# Nanobody mutations at the surface of an Imm61 family immunity protein

Target, an Imm61 family immunity protein from Sinomonas albida (possibly a single domain): MGPDVFEPDVAAWVGRDGLSVDRDASSGRVVVQDSGGEIRFFLNSLPGGSITVTKSERSGTEQWECDLASTDALNHYFVELCGNSVRLREGLPGRLTFSIRMADIAPHASLRVVPGFENEELRREELTLNGSVVGVFKAWGSDSHWGVKASQYCSVSVKVLMDAYLSGDGAPFGLR

Starting binder, a 112-residue nanobody (VHH): EVQLVESGGGLVQAGGSLRLSCVASGIGANLDFMAWYRQPPGNERDWVATIRFNRLIYADSVKGRFTVSRDNAKNTLYLQMNSLEPEDTATYYCWDVQREIWGQGTLVTVSS

In silico complex, binder last:
């Protein structure tokens, strides 16, 4: 797996957030990191073509962030991750946010608790959207589902999502 | 293959009301994520309102005056426009956000 897993526009987007897409010298993995290397996101290839994203801070151990079923899911994930920082750097007002509450899940999406990760404090949920697995995301408490968030930003093209982040009013999603 | 056709535009005096319709047709058409935009003469296209899954979202300039609704049985999106002002004069478009399809537009003219 190489840095070309990112679409050129998404790689540029990550750069507008002040991050870089590099190769980690010690592991050979793709890494998305700040200029000081204090925060690093590692892309871990899995059998079957999915990608696990792990995160480390300068002196900390890698922590699981999500599993993404495709490069399309990966590109959506990083557009959303960087999006509000890109807005801020462009001088745009407000933030574009996505609900994490189950009632706001996108149509034709569902979440399934991953076996072995049922504990409220460590729960992981697999998102299916339009019959295809998108990834596995964190869940917390009774109604906090990062898979719901992903169902919303993955329901449109990367172009529509990026355009929304670059619009003054966050259309068509609107600002919070 | 989805098509969107707006209607209901016309001339109206300030303070008046109009209801616009957007009929979606074709295989796969649905109203899950739809938006209204408008383009004033000589200007850029501005967002008006969105119906997104279970939520209605409005631009600040139309809150309290405009209402979006839909009739899924007729595959029709509506925009009820009340207390119209000359600044509301524009061609109004509906947009299927997920399919990235625009209608051809309907002209609304608000006279003083």
């Amino acid at each position: 797996m190489g840095p070309d897993v990112f679409e050129p526009d998404v790689a540029a987007w990550v750069g507008r957030d002040g991050l870089s897409v590099d190769r980690d010298a010690s592991s050979g993995r793709v890494v998305v990191q700040d200029s000081g290397g204090e925060i690093r996101f590692f892309l871990n290839s899995l059998p079957g073509g999915s990608i696990t994203v792990t995160k480390s801070e300068r002196s900390g151990t890698e922590q699981w962030e999500c599993d993404l079923a495709s490069t399309d899911a990966l590109n959506h994930y990083f557009v959303e991750l960087c999006g509000n920082s890109v807005r801020l750097r462009e001088g745009l007002p407000g933030r574009l946010t996505f609900s994490i509450r189950m009632a706001d899940i996108a149509p034709h999406a569902s979440l399934r608790v991953v076996p072995g990760f049922e504990n409220e404090e460590l729960r992981r949920e697999e998102l299916t959207l339009n019959g295809s697995v998108v990834g596995v995301f964190k869940a917390w408490g009774s109604d906090s589902h990062w898979g719901v968030k992903a169902s919303q930003y993955c329901s449109v093209s990367v172009k529509v999502l990026m355009d929304a982040y670059l619009s003054g009013d966050g259309a068509p999603f609107g600002l919070r | 293959e989805v098509q969107l056709v707006e209607s209901g535009g016309g001339l109206v005096q300030a303070g008046g009301s109009l209801r616009l319709s957007c009929v979606a047709s074709g295989i796969g058409a649905n109203l899950d994520f739809m938006a209204w935009y408008r383009q004033p003469p000589g200007n850029e296209r501005d967002w008006v309102a969105t119906i997104r899954f279970n939520r209605l979202i409005y631009a600040d300039s139309v809150k309290g005056r405009f209402t979006v609704s839909r009739d899924n049985a007729k595959n029709t999106l509506y925009l009820q426009m009340n207390s119209l002002e000359p600044e509301d004069t524009a061609t109004y478009y509906c947009w299927d956000v997920q399919r990235e399809i625009w209608g051809q537009g309907t002209l609304v003219t608000v006279s003083s």

The site combines helical target residues Q152, S155 and V160 with loop residues including A106, P107, V156, S157 and the stretch from D169 to R176. The starting nanobody reaches it with all three CDRs and framework residue W47. Numbering is sequential along each chain, with no antibody scheme applied.

All structures and binding effects here are computed estimates that would need confirming by experiment. Each variant is built on the running best, initially the starting binder, and its mutations are carried forward only where stated.

## 1. F33→Y/I57→F

Binder F33, in CDR1, packs against target V156, P172 and F173, while I57, in CDR2, only grazes target P172, F173 and G174. With the running best as the baseline, F33→Y/I57→F sharply lowers predicted affinity.

The variant has no reliable docked pose. Both mutations add bulk beside the same nonpolar patch, so crowding is plausible, though neither can be blamed individually.

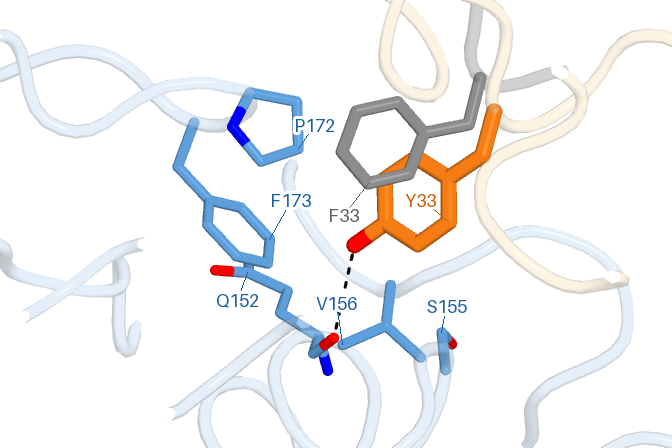
F33→Y near target V156, P172 and F173, with the old side chain gray, the new one orange and target residues blue. Here and below, any dashes link polar atoms that lie close in one sampled model; a bond that most other predictions lack is treated as absent in the text.

## 2. F33→I/R52→K

Binder F33 rests on target V156, P172 and F173, and R52, in CDR2, hydrogen-bonds to target Q152 and lies against F173. Predicted binding by the F33→I/R52→K variant trails far behind that of the running best.

No dependable placement emerges. Isoleucine is smaller than phenylalanine, and lysine lacks arginine's flat guanidinium group, but the pair does not reveal which change matters.

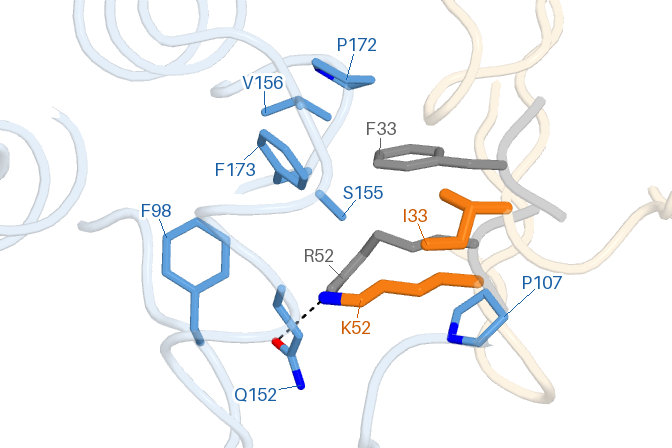
F33→I/R52→K with target Q152, V156, P172 and F173.

## 3. F53→E

The ring of binder F53, in CDR2, sits on target A106 and P107. Versus the running best, the F53→E variant is predicted to be a much weaker binder.

Its position on the target is uncertain. Alanine and proline side chains offer nothing to offset a carboxylate's loss of water, so this surface probably suits a nonpolar partner.

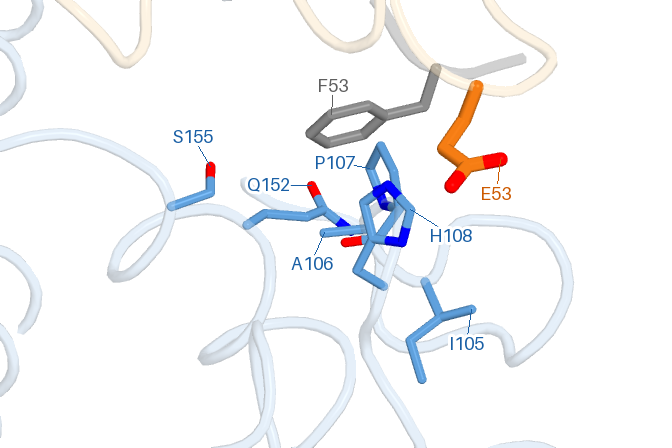
F53→E beside target A106 and P107.

## 4. F53→E/R55→F

Binder F53 covers target A106 and P107, and R55, also in CDR2, holds its positive charge close to that of target R176. The computed outcome of F53→E/R55→F is a large loss of binding.

Again the complex is poorly defined. Removing the like charge does not rescue F53→E, which may explain the loss by itself, so little is learned about position 55.

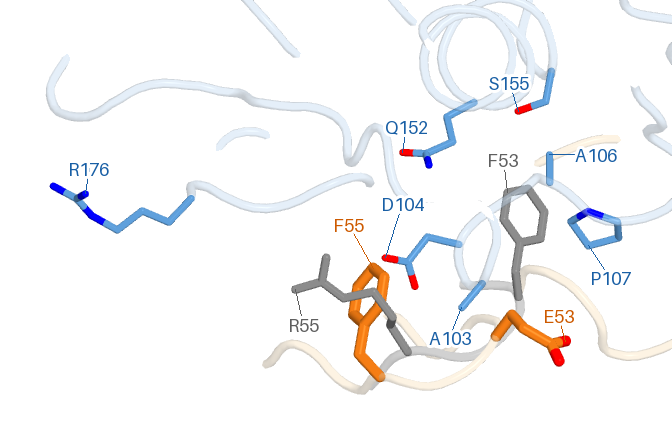
F53→E/R55→F with target D104, A106, P107 and R176.

## 5. R52→S/V97→P

Binder R52 contacts target Q152 and F173, and V97, in CDR3, leans on target P172. With R52→S/V97→P, modelled binding comes out about equal to the running best, which stays in place.

Binder P97 still meets target P172, but S52 has no consistent contact, and binder Q98 loses its hydrogen bond to the target S155 backbone. Arginine at 52 therefore seems dispensable, although gains and losses could be cancelling.

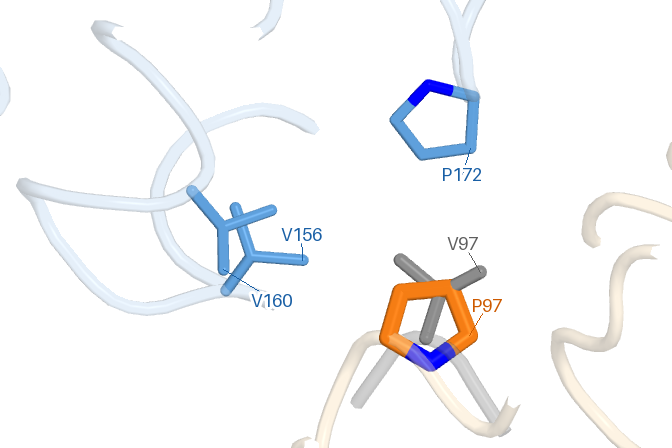
V97→P near target V156, V160 and P172.

## 6. F33→L

Binder F33 lies against the nonpolar patch of target V156, P172 and F173. For F33→L, predicted binding to the target is lower.

The model gives no trustworthy pose. Leucine keeps the hydrophobic character but changes the shape, suggesting that hydrophobicity alone is insufficient at this position.

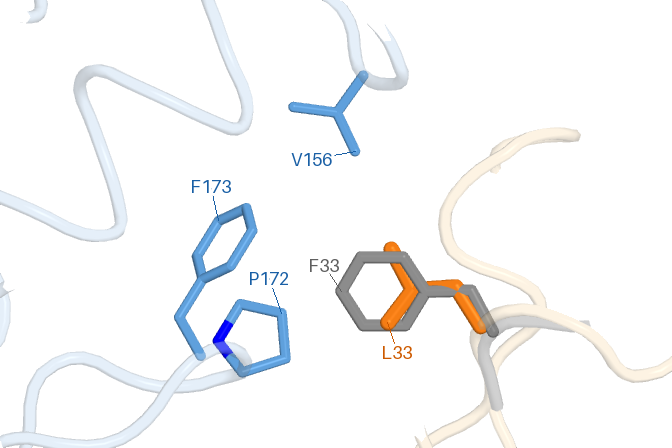
F33→L laid onto the earlier design's pose, with target V156, P172 and F173.

## 7. F33→L/F53→Q

Binder F33 touches target V156, P172 and F173, and F53 touches target A106 and P107. With the running best as the baseline, F33→L/F53→Q greatly lowers expected affinity.

No convincing complex forms in the model. The drop exceeds that for F33→L alone, which suggests that a polar amide at 53 carries its own cost.

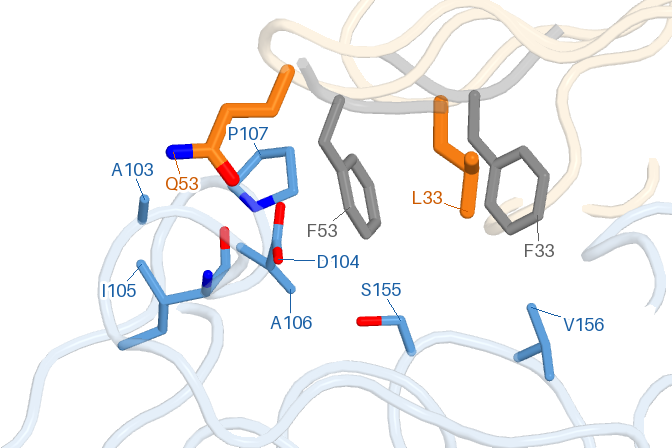
F33→L/F53→Q with target A106, P107, S155 and V156.

## 8. Q98→N

Binder Q98, in CDR3, hydrogen-bonds to the backbone of target S155. Modelled binding by the Q98→N variant falls well short of that of the running best.

The pose is unresolved. Asparagine keeps the amide but is one methylene shorter, and may not reach the backbone. Variant 5 loses this bond with no net penalty, however, so the bond alone may not explain the drop.

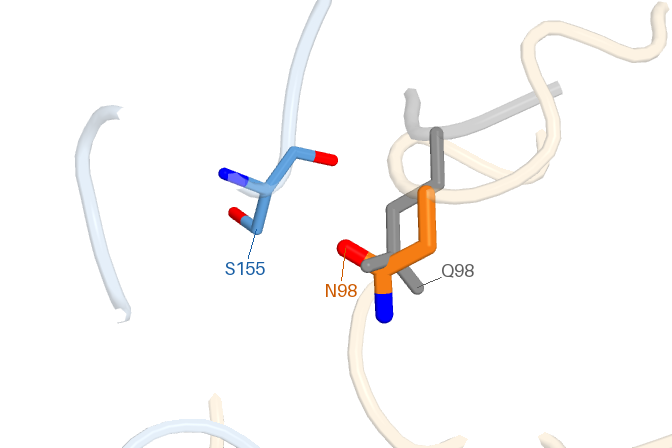
Q98→N next to target S155.

## 9. F53→Q

Binder F53 presents its aromatic ring to target A106 and P107. Versus the running best, the F53→Q variant is expected to be the weaker binder.

It too lacks a reliable pose. The loss is milder than with glutamate, consistent with a charge being costlier to bury than a neutral amide, and with neither replacing the ring's packing.

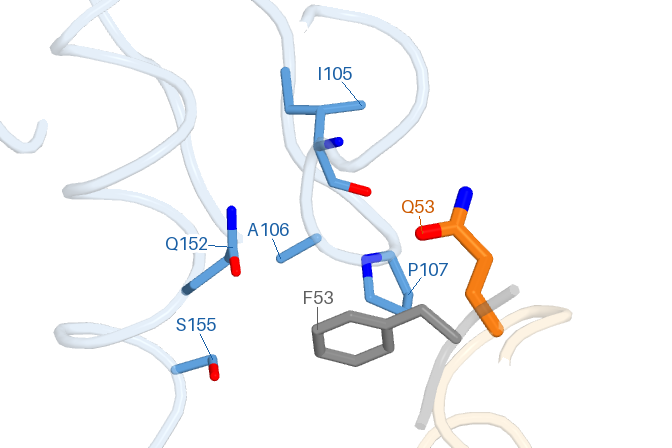
F53→Q near target A106, P107, Q152 and S155.

## 10. R52→F/R55→Q

Binder R52 hydrogen-bonds to target Q152 and packs against F173, while R55 sits near target R176. The predicted outcome of R52→F/R55→Q is a gain in binding, and the variant becomes the running best.

Binder F52 nestles against target F98, Q152 and F173. Binder Q55 touches target D104 and hydrogen-bonds to R176. Elsewhere, binder W47 gains contact with target P172, F53 with S155, and I57 with F173. Added nonpolar packing and relief of charge repulsion are both plausible causes, and their shares cannot be separated.

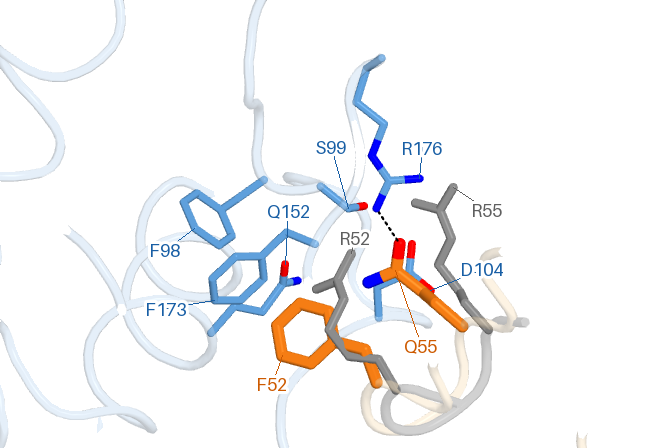
R52→F/R55→Q with target F98, D104, Q152, F173 and R176.

## 11. F52→L/N54→K

Binder F52 packs against target F98, Q152 and F173, and N54, in CDR2, hydrogen-bonds to the backbone of target A103. With F52→L/N54→K, computed binding comes out stronger than for the running best, and both mutations are carried forward.

Binder L52 retains only the contact with target F173, and K54 merely brushes A103. These reduced contacts do not explain the gain, and neither mutation is tested alone.

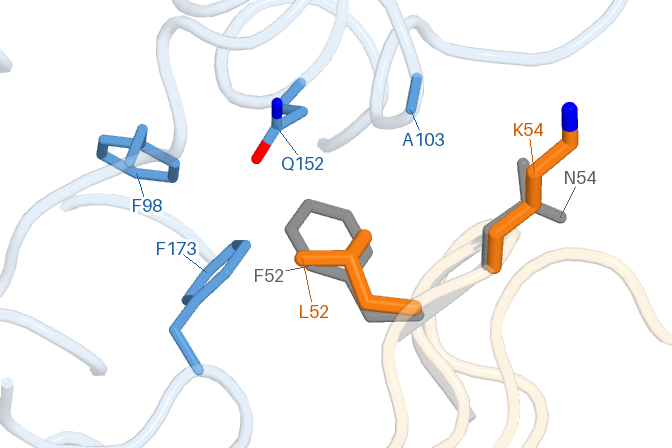
F52→L/N54→K with target F98, A103, Q152 and F173.

## 12. F33→I

Binder F33 still packs against target V156, P172 and F173, now alongside a CDR2 carrying L52, K54 and Q55. For F33→I, predicted binding to the target is much higher, making this the running best.

Binder I33 only skims target S155 and V156. Binder D32 also loses contact with target P107, and W47 with D169, so the contacts offer no direct explanation. The smaller, β-branched residue may let the neighbouring loops settle better. The same mutation accompanies a large predicted loss in variant 2, so its value may depend on the residues in CDR2.

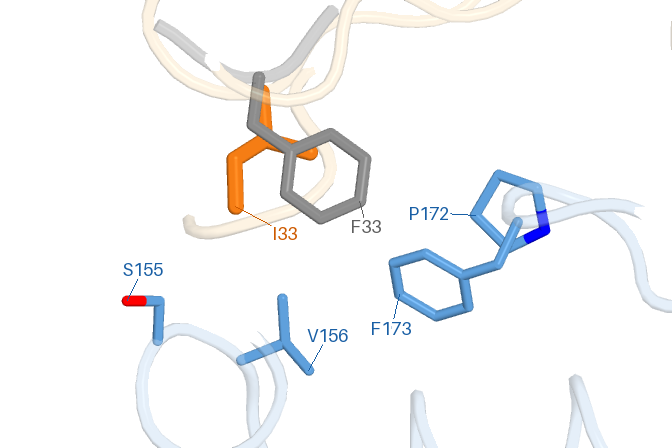
F33→I near target S155, V156, P172 and F173.

## 13. R99→K

Binder R99, in CDR3, makes no persistent contact with the target. With the running best as the baseline, R99→K leaves predicted affinity essentially unchanged, and R99 is retained.

Binder K99 likewise stays clear of the target. A swap that preserves charge outside the interface would be expected to matter little.

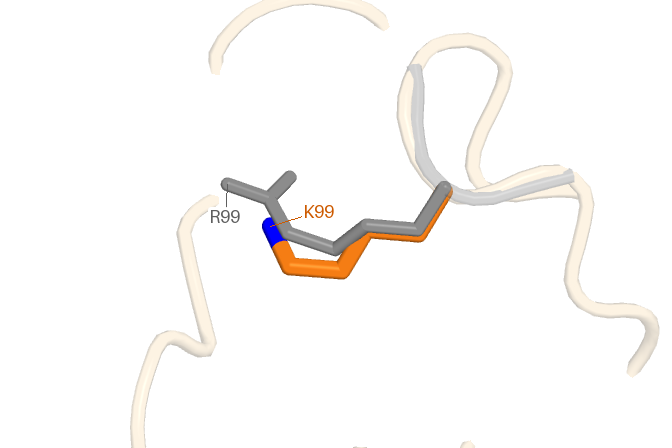
R99→K, with no target residue close enough to be drawn.

## 14. L52→I

Binder L52 rests against target F173. Computed binding by the L52→I variant lags far behind that of the running best.

Binder I52 keeps that contact and adds target Q152, so lost contact is not the explanation. Isoleucine branches closer to the backbone than leucine does, which may strain CDR2 or crowd its neighbours.

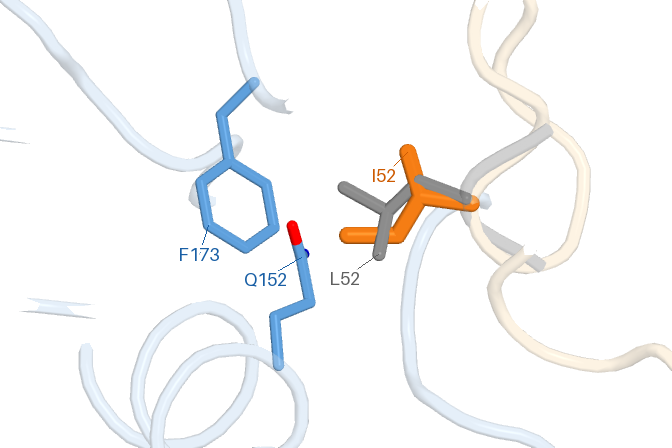
L52→I with target Q152 and F173.

## 15. V97→K/Q98→N

Binder V97 packs against target P172, and Q98 hydrogen-bonds to the target S155 backbone. Versus the running best, the V97→K/Q98→N variant is predicted to bind far more weakly.

No clear binding mode remains. Q98→N is already costly on its own in variant 8. A lysine charge beside target P172 could add to that, but its effect is not isolated.

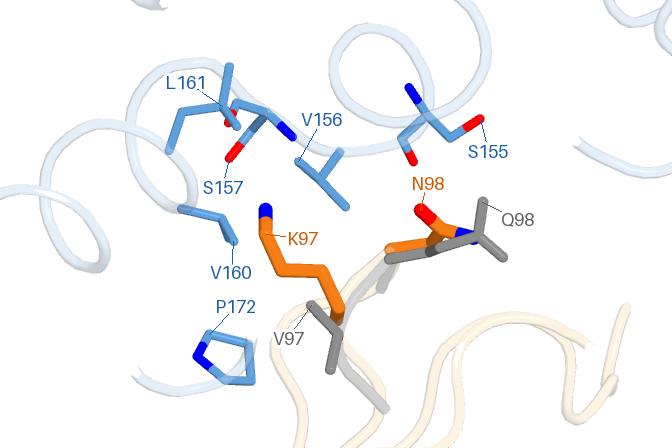
V97→K/Q98→N laid onto the earlier design's pose, with target S155, V156, V160 and P172.

## 16. F53→L

Binder F53 now spans target A106, P107, Q152 and S155. The modelled outcome of F53→L is a large loss of binding.

Binder L53 holds on to target A106 and P107 but no longer reaches Q152 or S155. Together with the glutamate and glutamine results, this suggests that the position needs the ring's breadth as well as its nonpolar character.

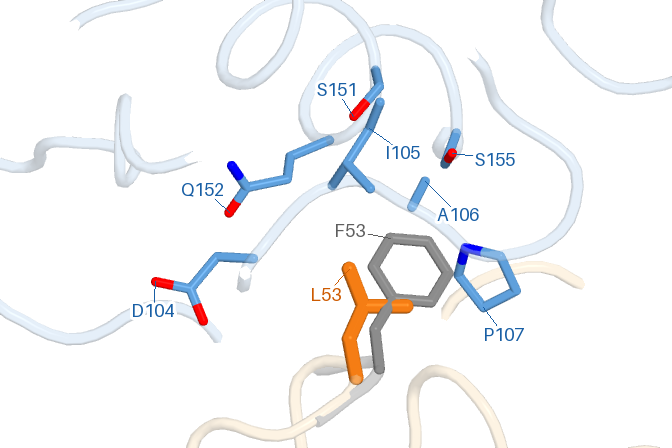
F53→L with target A106, P107, Q152 and S155.

## 17. L52→D/I57→V

Binder L52 and I57 both pack against target F173. With L52→D/I57→V, predicted binding comes out much weaker than for the running best.

The variant cannot be placed with confidence. Aspartate brings a charge to an aromatic surface and valine shortens the other contact, and either could be responsible.

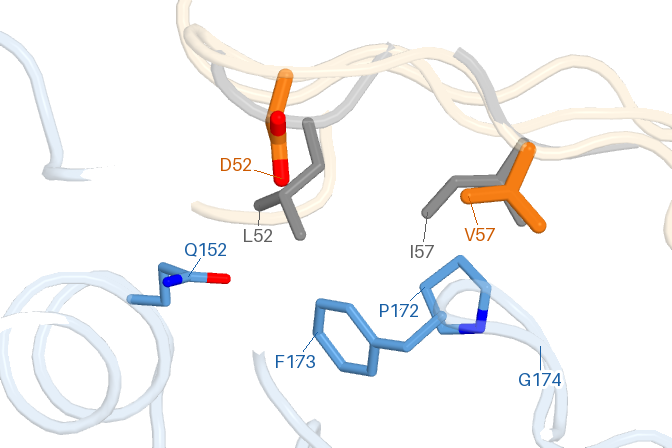
L52→D/I57→V laid onto the earlier design's pose, with target Q152, P172, F173 and G174.

## The best design

Variant 12 is the best overall, carrying F33→I/R52→L/N54→K/R55→Q relative to the start. It is predicted to bind far more strongly than the starting nanobody, with a confidently modelled interface.

Its sequence: EVQLVESGGGLVQAGGSLRLSCVASGIGANLDIMAWYRQPPGNERDWVATILFKQLIYADSVKGRFTVSRDNAKNTLYLQMNSLEPEDTATYYCWDVQREIWGQGTLVTVSS

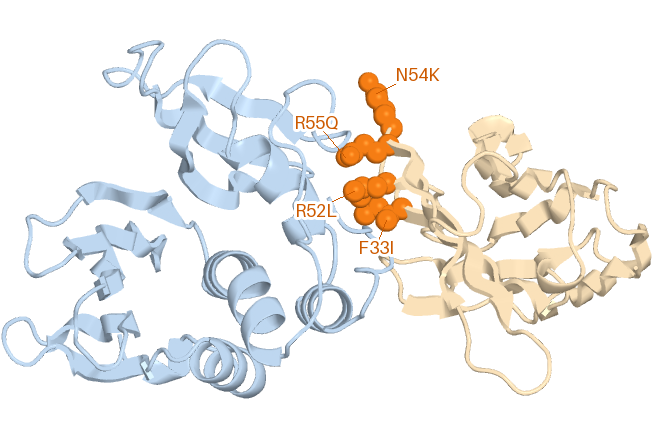
The whole final complex, with the target pale blue, the binder pale orange and side chains that differ from the start as orange spheres.

## What this target wants from a binder

The predictions favor nonpolar cover for target P172 and F173. Binder W47, T50, W95 and V97 surround P172, with T50 also hydrogen-bonding to its backbone, while L52 and I57 meet F173. At 52, leucine features in the best design and phenylalanine is accommodated, whereas isoleucine is disfavored, as is aspartate paired with V57.

They also favor phenylalanine at binder 53, bridging target A106 and P107 to Q152 and S155. Glutamate, glutamine and leucine all reduce predicted binding there.

The preferred polar contacts come from binder Q98 to the target S155 backbone, E100 to S157, and Q55, whose hydrogen-bond partner in the final model is target Q152. Shortening Q98 to asparagine is best avoided. A neutral residue at 55 avoids a like charge near target R176, although neither Q55 nor K54 is assessed alone.

At binder 33, the predictions favor isoleucine once CDR2 carries L52, K54 and Q55, even though it makes little contact. Extra contact does not reliably improve predicted binding at this site, so each side chain is best judged together with its neighbours.